# An antibody Fv against a Nocardioides Mce-associated membrane protein

The surface our antibody covered was a stretch of helices with neighboring strands and loops, where hydrophobic side chains lay among polar and charged ones. It belonged to an Mce-associated membrane protein from Nocardioides.

Target, possibly a single domain: MVVAAWSGLSLRSSTHDADDRDAALEAARRAAQTFTTYDYRELDGSFDALLALGTENFRSSFGEAVKQLRPIIRREKARSSGEVVATALGDSTGDDSVMVLVAMDVRVDNRSAQQGEERRFRLRLALQRIEGEWLLDEIATVT

Starting Fv: VH: QITLKESGPTLVKPTQTLTLTCTFSGFSLSFSYLVASWIRQPPGKALEWLASILGDDQQYYNPSLKSRLTVTKDTSKNQVVLTMTNMDPVDTATYYCARETEDGFDYWGQGTLVTVSS VL: DIQMTQSPSSLSTSVGDRVTITCRASQDISNNLAWYQQKPGKAPKLLIYDASNLHSGVASRFSGSGSGTDFTFTISSLQPEDVATYFCQQRDSSPLTFGQGTKLEIK

The predicted pose of the binder on its target:
Amino acid sequence: MVVAAWSGLSLRSSTHDADDRDAALEAARRAAQTFTTYDYRELDGSFDALLALGTENFRSSFGEAVKQLRPIIRREKARSSGEVVATALGDSTGDDSVMVLVAMDVRVDNRSAQQGEERRFRLRLALQRIEGEWLLDEIATVT
Amino acid sequence: QITLKESGPTLVKPTQTLTLTCTFSGFSLSFSYLVASWIRQPPGKALEWLASILGDDQQYYNPSLKSRLTVTKDTSKNQVVLTMTNMDPVDTATYYCARETEDGFDYWGQGTLVTVSS
Amino acid sequence: DIQMTQSPSSLSTSVGDRVTITCRASQDISNNLAWYQQKPGKAPKLLIYDASNLHSGVASRFSGSGSGTDFTFTISSLQPEDVATYFCQQRDSSPLTFGQGTKLEIK
């Protein structure tokens, strides 16, 4: 009786934490997919979709970066498609903050480079939970 | 106020590899989002775009020089590094780094003259 | 590659004169053209973007016009501090290419 009650409580706690972790991993997967998938003909839509997944901090910082990115992607006539290969939880500094590592296969086509060249990228995503939703706070390439 | 500064050797011998560093300071956004470009100007001649590196570590090169160029970012030092192999006297130029935005190259480093001579 | 051809290659004129410099692209670049000023020993300074838009902090005597392949840069009233080399740059297609420049001097 005592052993069964203890096991039941531990299982419910693990299930709840697992659901939170699964939600963070799915948010990271979606953000990484959106970050690595764009077409020079539809850039504003792609940038808006990514900004919508982010915190105010991300929208502020990445919104400024868009000014620099747009002309380069357009002149290179770049198209990118990403596929998430793996995700892994990293360090957490609290219940509402988590780091996720994402391995991506990314193929980029452009006007003057090799067509369909595929590269493996590793991304580090900082996520913040705000009102029950995991939002992208920062994204960076790691090697 | 963003500033850019080029550093590296001013004299390089033919066939050697040139490595130039551009150091960014005074910016208010994450360095990983900054777009940097390398542009050179031979004495008395037109500017020539060499390479650009995006915030996701994506690089684009002038096709005429692509086999000789590598650009990388070091976010721990707020630096962008250009490597150019097999230097020749015709590569003598002032080398600039610049920030690229939708308006164009709005901030430039002071430039560094690299002379390729034996 | 898109070639950018400027005319004239050099120009000597008087303070207060209207200065006109042209730039021709070897193919249609829409309005994806910028104008730069470069003084000796200095990095270029962006003046005009998207063919006709004045960059922040640039004096209103500078202007640009055109689209497609033919572009014009104008200084409405030349000032002593405008002695420099001026060049266009296409931003439509990789590789980015620059005009050879127009050296502007005062008589």

Every structure and outcome here was predicted from a modeled interface, and none was measured. HC and LC mark the binder's heavy and light chains, and unprefixed residues are the target's. Numbering is sequential along each chain. Each design was built on the best so far, the template.

## The heavy-chain loops and the helices

The first design combined HC Y33T in CDR-H1 with HC D57I in CDR-H2. The tyrosine had rested against S61, F62 and A65, while the aspartate grazed R119 and T141. The calculation was indifferent, and the template stayed. Threonine gave up the helix packing, whereas isoleucine found F35 and F121, so a loss and a gain may have canceled.

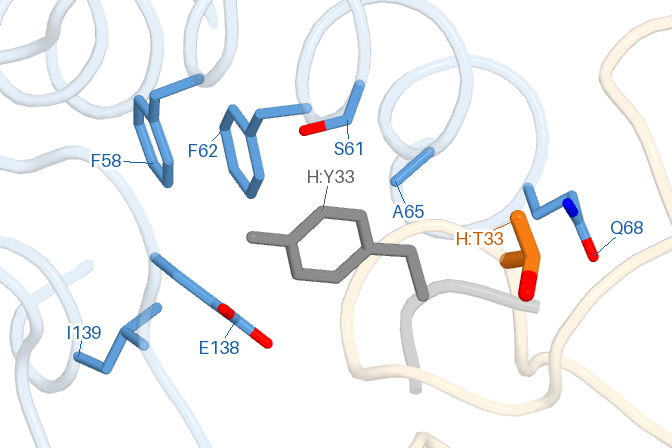
HC Y33T near S61, F62 and A65, with the old side chain gray, the new one orange and target residues blue. These views use one predicted model apiece and draw its polar contacts as dashes; only those that persist from model to model count as bonds in the text.

In CDR-H3, HC E100T replaced a glutamate that lay against I72 and formed a salt bridge with R75. The calculation strongly disfavored it. No reliable pose emerged, but a short, neutral threonine could not have preserved that charge pair, which was probably an anchor.

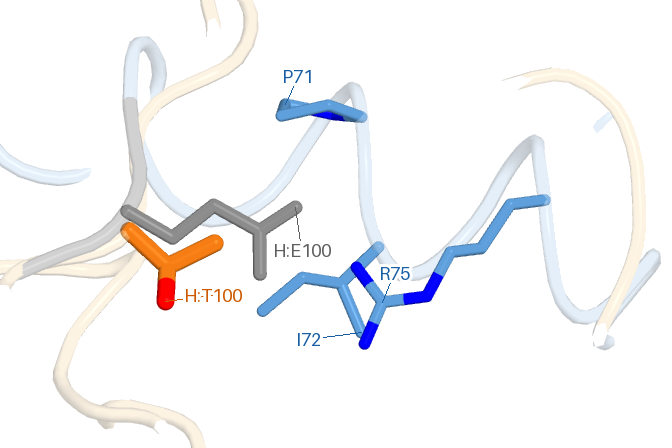
HC E100T laid onto the template's pose, beside P71, I72 and R75.

HC Y60N removed a CDR-H2 ring that touched I72, E76 and N110. This design was disfavored. Asparagine met E76 and S112 and hydrogen-bonded to N110, but it left I72, and HC S52 lost its bond to R75. That looser hold on the helix may have been the cost.

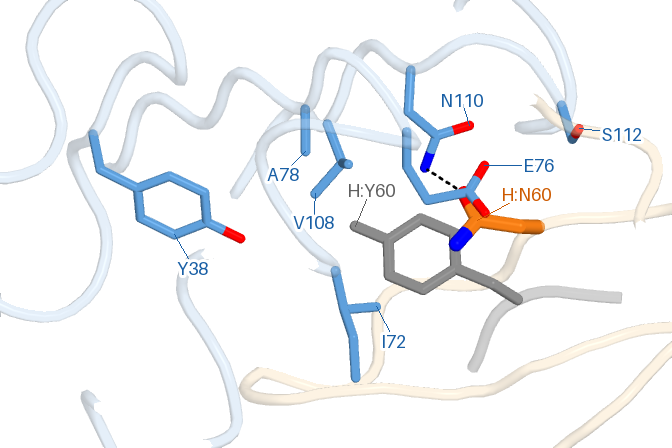
HC Y60N among I72, E76, N110 and S112.

HC E102R reversed a charge in CDR-H3, where glutamate had paired with R70 and held K67 through packing and a backbone hydrogen bond. The calculation favored it, and it became the template. Arginine lay along Q68 and P71, its backbone bonding to Q68. The pose shifted, bringing HC Q58 to R79, V108 and N110, so the benefit may have arisen partly in another loop.

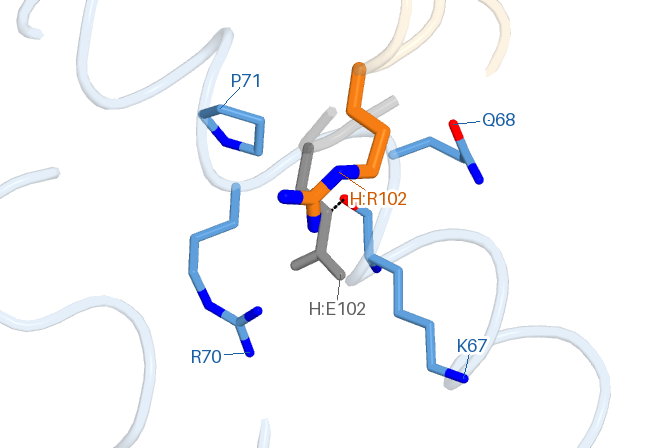
HC E102R with K67, Q68, R70 and P71.

Next came HC L29S in CDR-H1 with LC D92Y in CDR-L3, where the old residues only brushed T141 and R75, respectively. The pair was favored, and both were carried forward. Serine made no lasting contact, and tyrosine remained marginal. Elsewhere, HC Y60 gained a hydrogen bond to R75, and framework residue HC T75 switched from T143 to T141. Neither substitution's own contacts explained the gain.

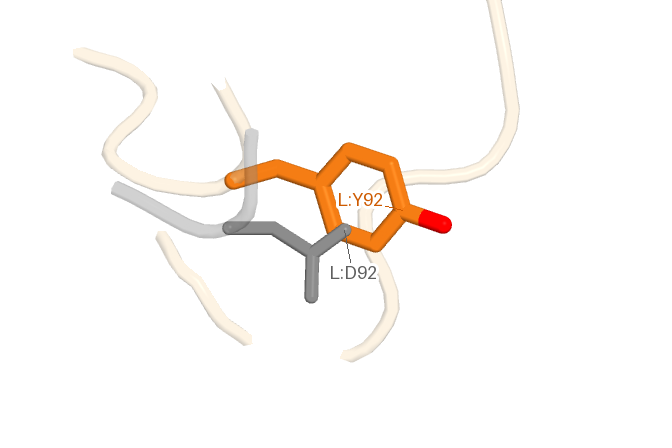
LC D92Y, with no target residue near enough to be drawn.

HC T101Y put a large ring where a CDR-H3 threonine had leaned on Q68. It was heavily disfavored by the calculation. Tyrosine reached E64, K67 and Q68, but the pose moved and HC Q58 lost its hydrogen bonds to R79 and N110. Added local contact apparently came at the expense of CDR-H2.

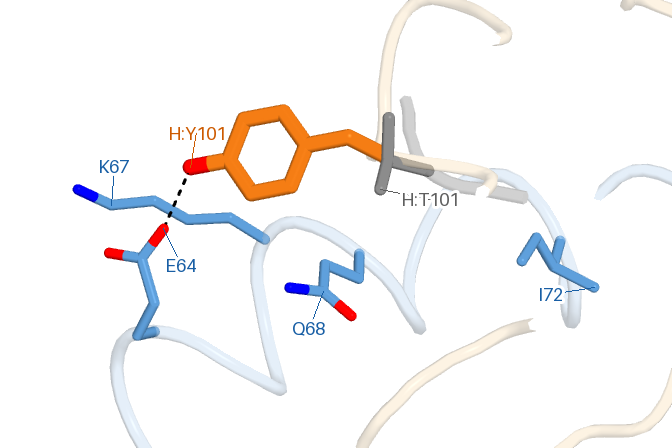
HC T101Y beside E64, K67 and Q68.

## CDR-H2 and the strands

HC Q58E was paired with HC E100K. The glutamine had hydrogen-bonded to Y38, N110 and the R79 backbone, and the glutamate still engaged I72 and R75. The calculation disfavored this by a wide margin and gave no dependable pose. Lysine could have repelled R75, and the new glutamate lacked glutamine's hydrogen-bond donor, but their effects could not be separated.

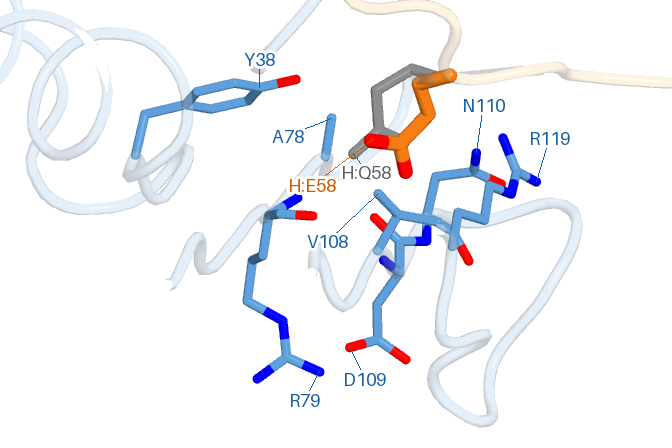
HC Q58E overlaid on the template's pose, near Y38, R79 and N110.

HC D57I then returned alone. In this template, the aspartate touched F121 and hydrogen-bonded to Y38 and, through its backbone, R119. The substitution was favored and joined the template. Isoleucine kept only the F121 contact, while HC Y33 regained S61 and HC D56 bonded to the T141 backbone. A hydrophobic side chain probably suited that aromatic neighbor better than a charge that had to shed water.

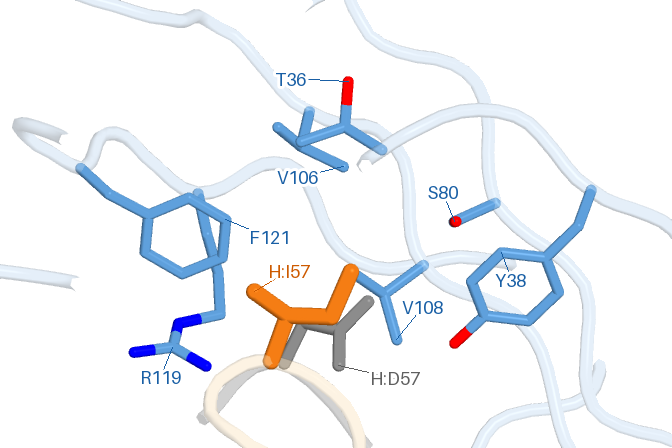
HC D57I with Y38, R119 and F121.

The following design combined HC I57W, at that F121 contact, with HC Y60K, where tyrosine bonded to R75 and rested on E76. It was sharply disfavored. Tryptophan spread across F35, T36, V106 and F121, lysine kept E76 without the R75 bond, and the pose shifted. Excess bulk, a positive charge near R75, or both could have been responsible.

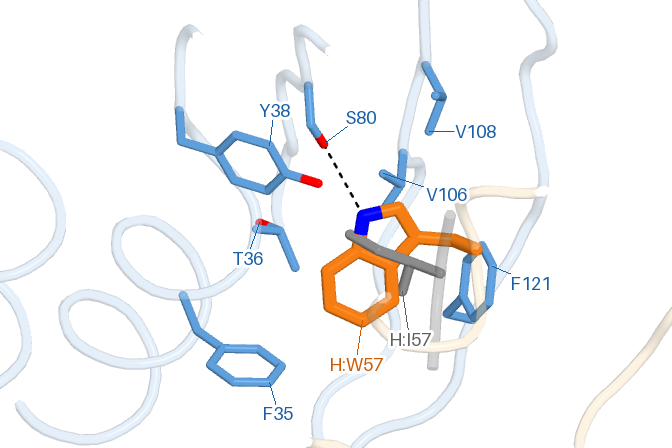
HC I57W among F35, T36, V106 and F121.

HC Y60N was tried again, now replacing a tyrosine that engaged R75 and E76. The calculation had no real preference, so tyrosine stayed. Asparagine hydrogen-bonded to E76 and S112, perhaps offsetting the lost R75 bond. Unlike before, this position had no I72 packing to surrender, which may explain why the same substitution fared differently.

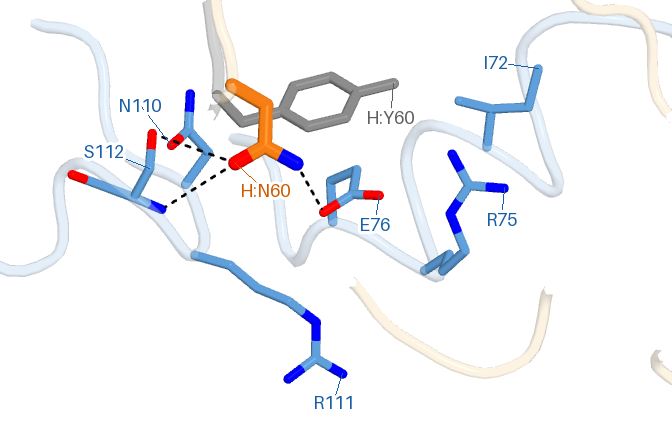
HC Y60N beside R75, E76 and S112.

HC Q58R and HC Y60E introduced opposite charges, replacing the glutamine bonded to Y38, R79 and N110 and the tyrosine at R75 and E76. The calculation strongly disfavored the combination. Without a trustworthy pose, the reasons were guesses: arginine may have overfilled the glutamine's site, or glutamate may have repelled E76.

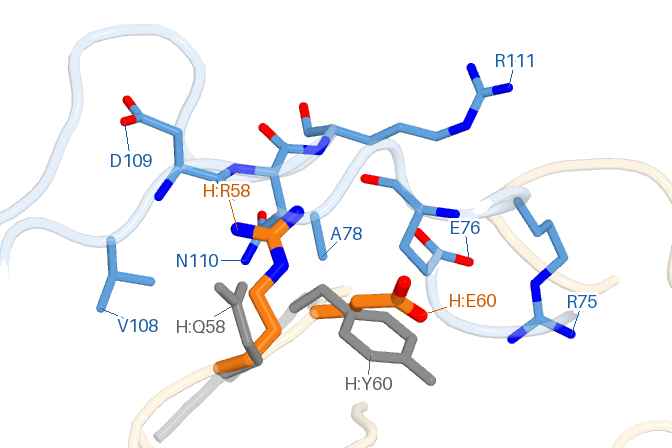
HC Q58R and HC Y60E laid onto the template's pose, near R75, E76, A78 and N110.

## The hydrophobic face of the helices

HC Y33F came with LC S93N in CDR-L3. The tyrosine had covered F35, S61, F62 and A65, and the serine had skimmed R75 and R111. The design was neither favored nor disfavored, and neither substitution was kept. Phenylalanine added F58 and I139, and asparagine settled against R111, but HC L54 lost L69. The ring seemed able to do its work without the hydroxyl.

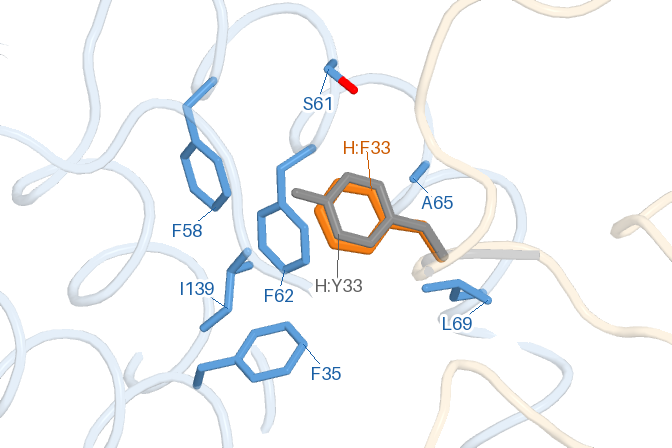
HC Y33F with F35, F58, F62 and I139.

HC L54Y enlarged a CDR-H2 leucine nestled against L69, I72 and I73. This was heavily disfavored. The binder adopted a different pose, with tyrosine against R79, S80 and S81, suggesting that the aliphatic patch could not accommodate the ring.

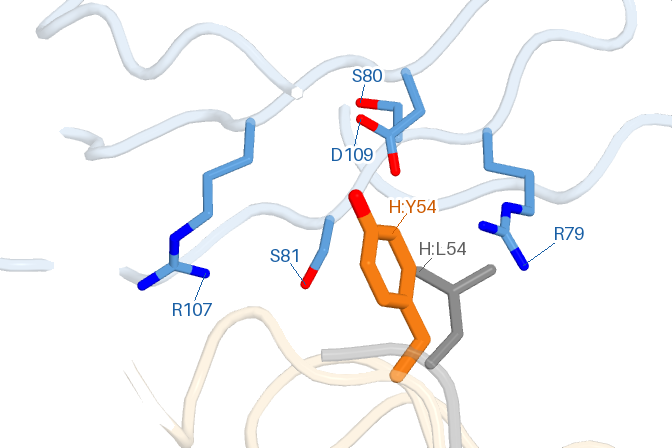
HC L54Y near R79, S80 and S81, with the old binder laid onto the new pose.

## The polar site at Y38 and N110

HC Q58N shortened the glutamine that touched A78 and bonded to Y38, N110 and the R79 backbone. The calculation disfavored it. Asparagine retained Y38 and N110 but lost A78 and R79. With the amide preserved, the likely problem was reach.

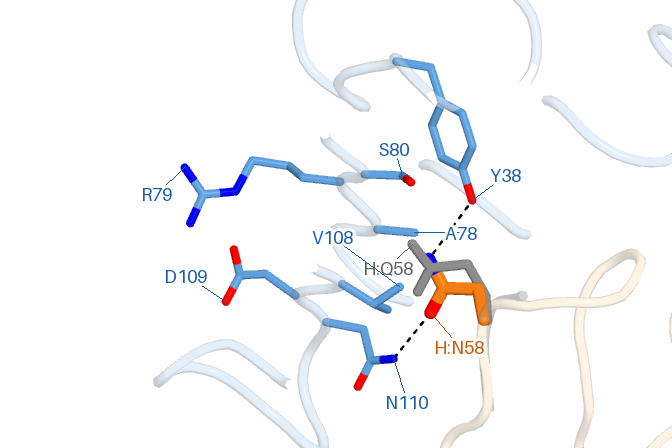
HC Q58N with Y38, A78, R79 and N110.

HC Q58Y replaced the same glutamine, alongside LC R91D, which removed a positive CDR-L3 charge close to R75. The pair was disfavored by the calculation. Tyrosine pressed against Y38, A78 and V108 and bonded to S80, but the glutamine's hydrogen bonds vanished, and aspartate scarcely reached R75. Those lost bonds may have outweighed any relief from repulsion, though neither substitution was tested alone.

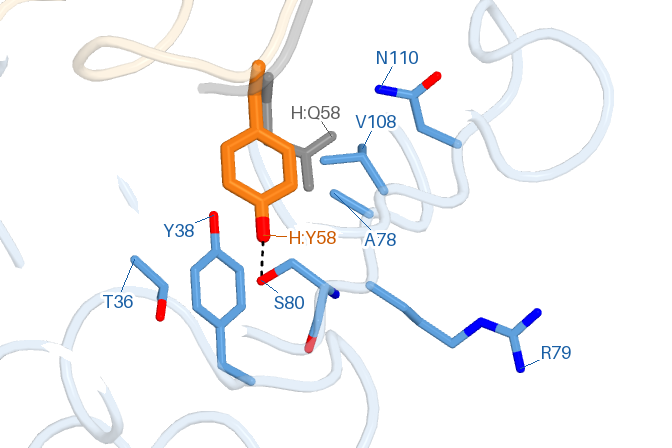
HC Q58Y among Y38, A78, S80 and V108.

## The whole interface

The best design carried HC L29S, HC D57I, HC E102R and LC D92Y, and the calculation strongly favored it over the start, with a confidently predicted interface.

Its sequence: VH: QITLKESGPTLVKPTQTLTLTCTFSGFSSSFSYLVASWIRQPPGKALEWLASILGDIQQYYNPSLKSRLTVTKDTSKNQVVLTMTNMDPVDTATYYCARETRDGFDYWGQGTLVTVSS VL: DIQMTQSPSSLSTSVGDRVTITCRASQDISNNLAWYQQKPGKAPKLLIYDASNLHSGVASRFSGSGSGTDFTFTISSLQPEDVATYFCQQRYSSPLTFGQGTKLEIK

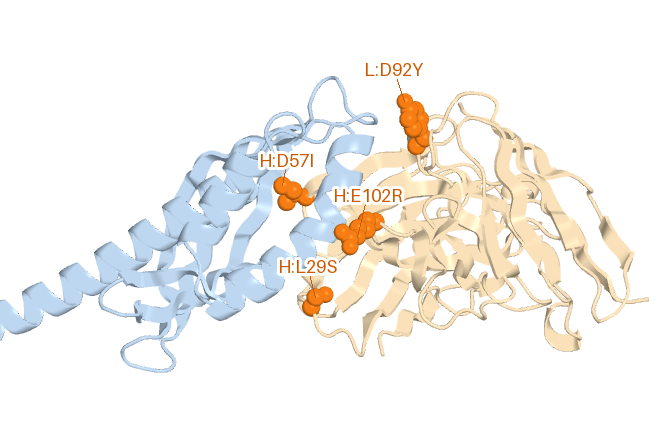
The final complex, with the target pale blue, the binder pale orange and side chains differing from the start as orange spheres.

So what did this target want? On its hydrophobic surfaces, the predictions favored an aromatic ring at HC 33 against F35 and F62, leucine at HC 54 against L69, I72 and I73, and isoleucine at HC 57 against F121. For polar contacts, they favored glutamine's reach at HC 58 toward Y38, R79 and N110, glutamate at HC 100 opposite R75, and arginine over glutamate at HC 102 beside Q68. HC 60 suited tyrosine and tolerated asparagine only in the later template.

The predictions argued against large rings at HC 54 and HC 101 and against shortening HC 58 or HC 100. Charges at HC 58 or HC 60, lysine at HC 100, tyrosine at HC 58 and tryptophan at HC 57 were also disfavored, though only in paired substitutions. Extra contact from a bulkier side chain brought no predicted benefit when CDR-H2 lost its established hold.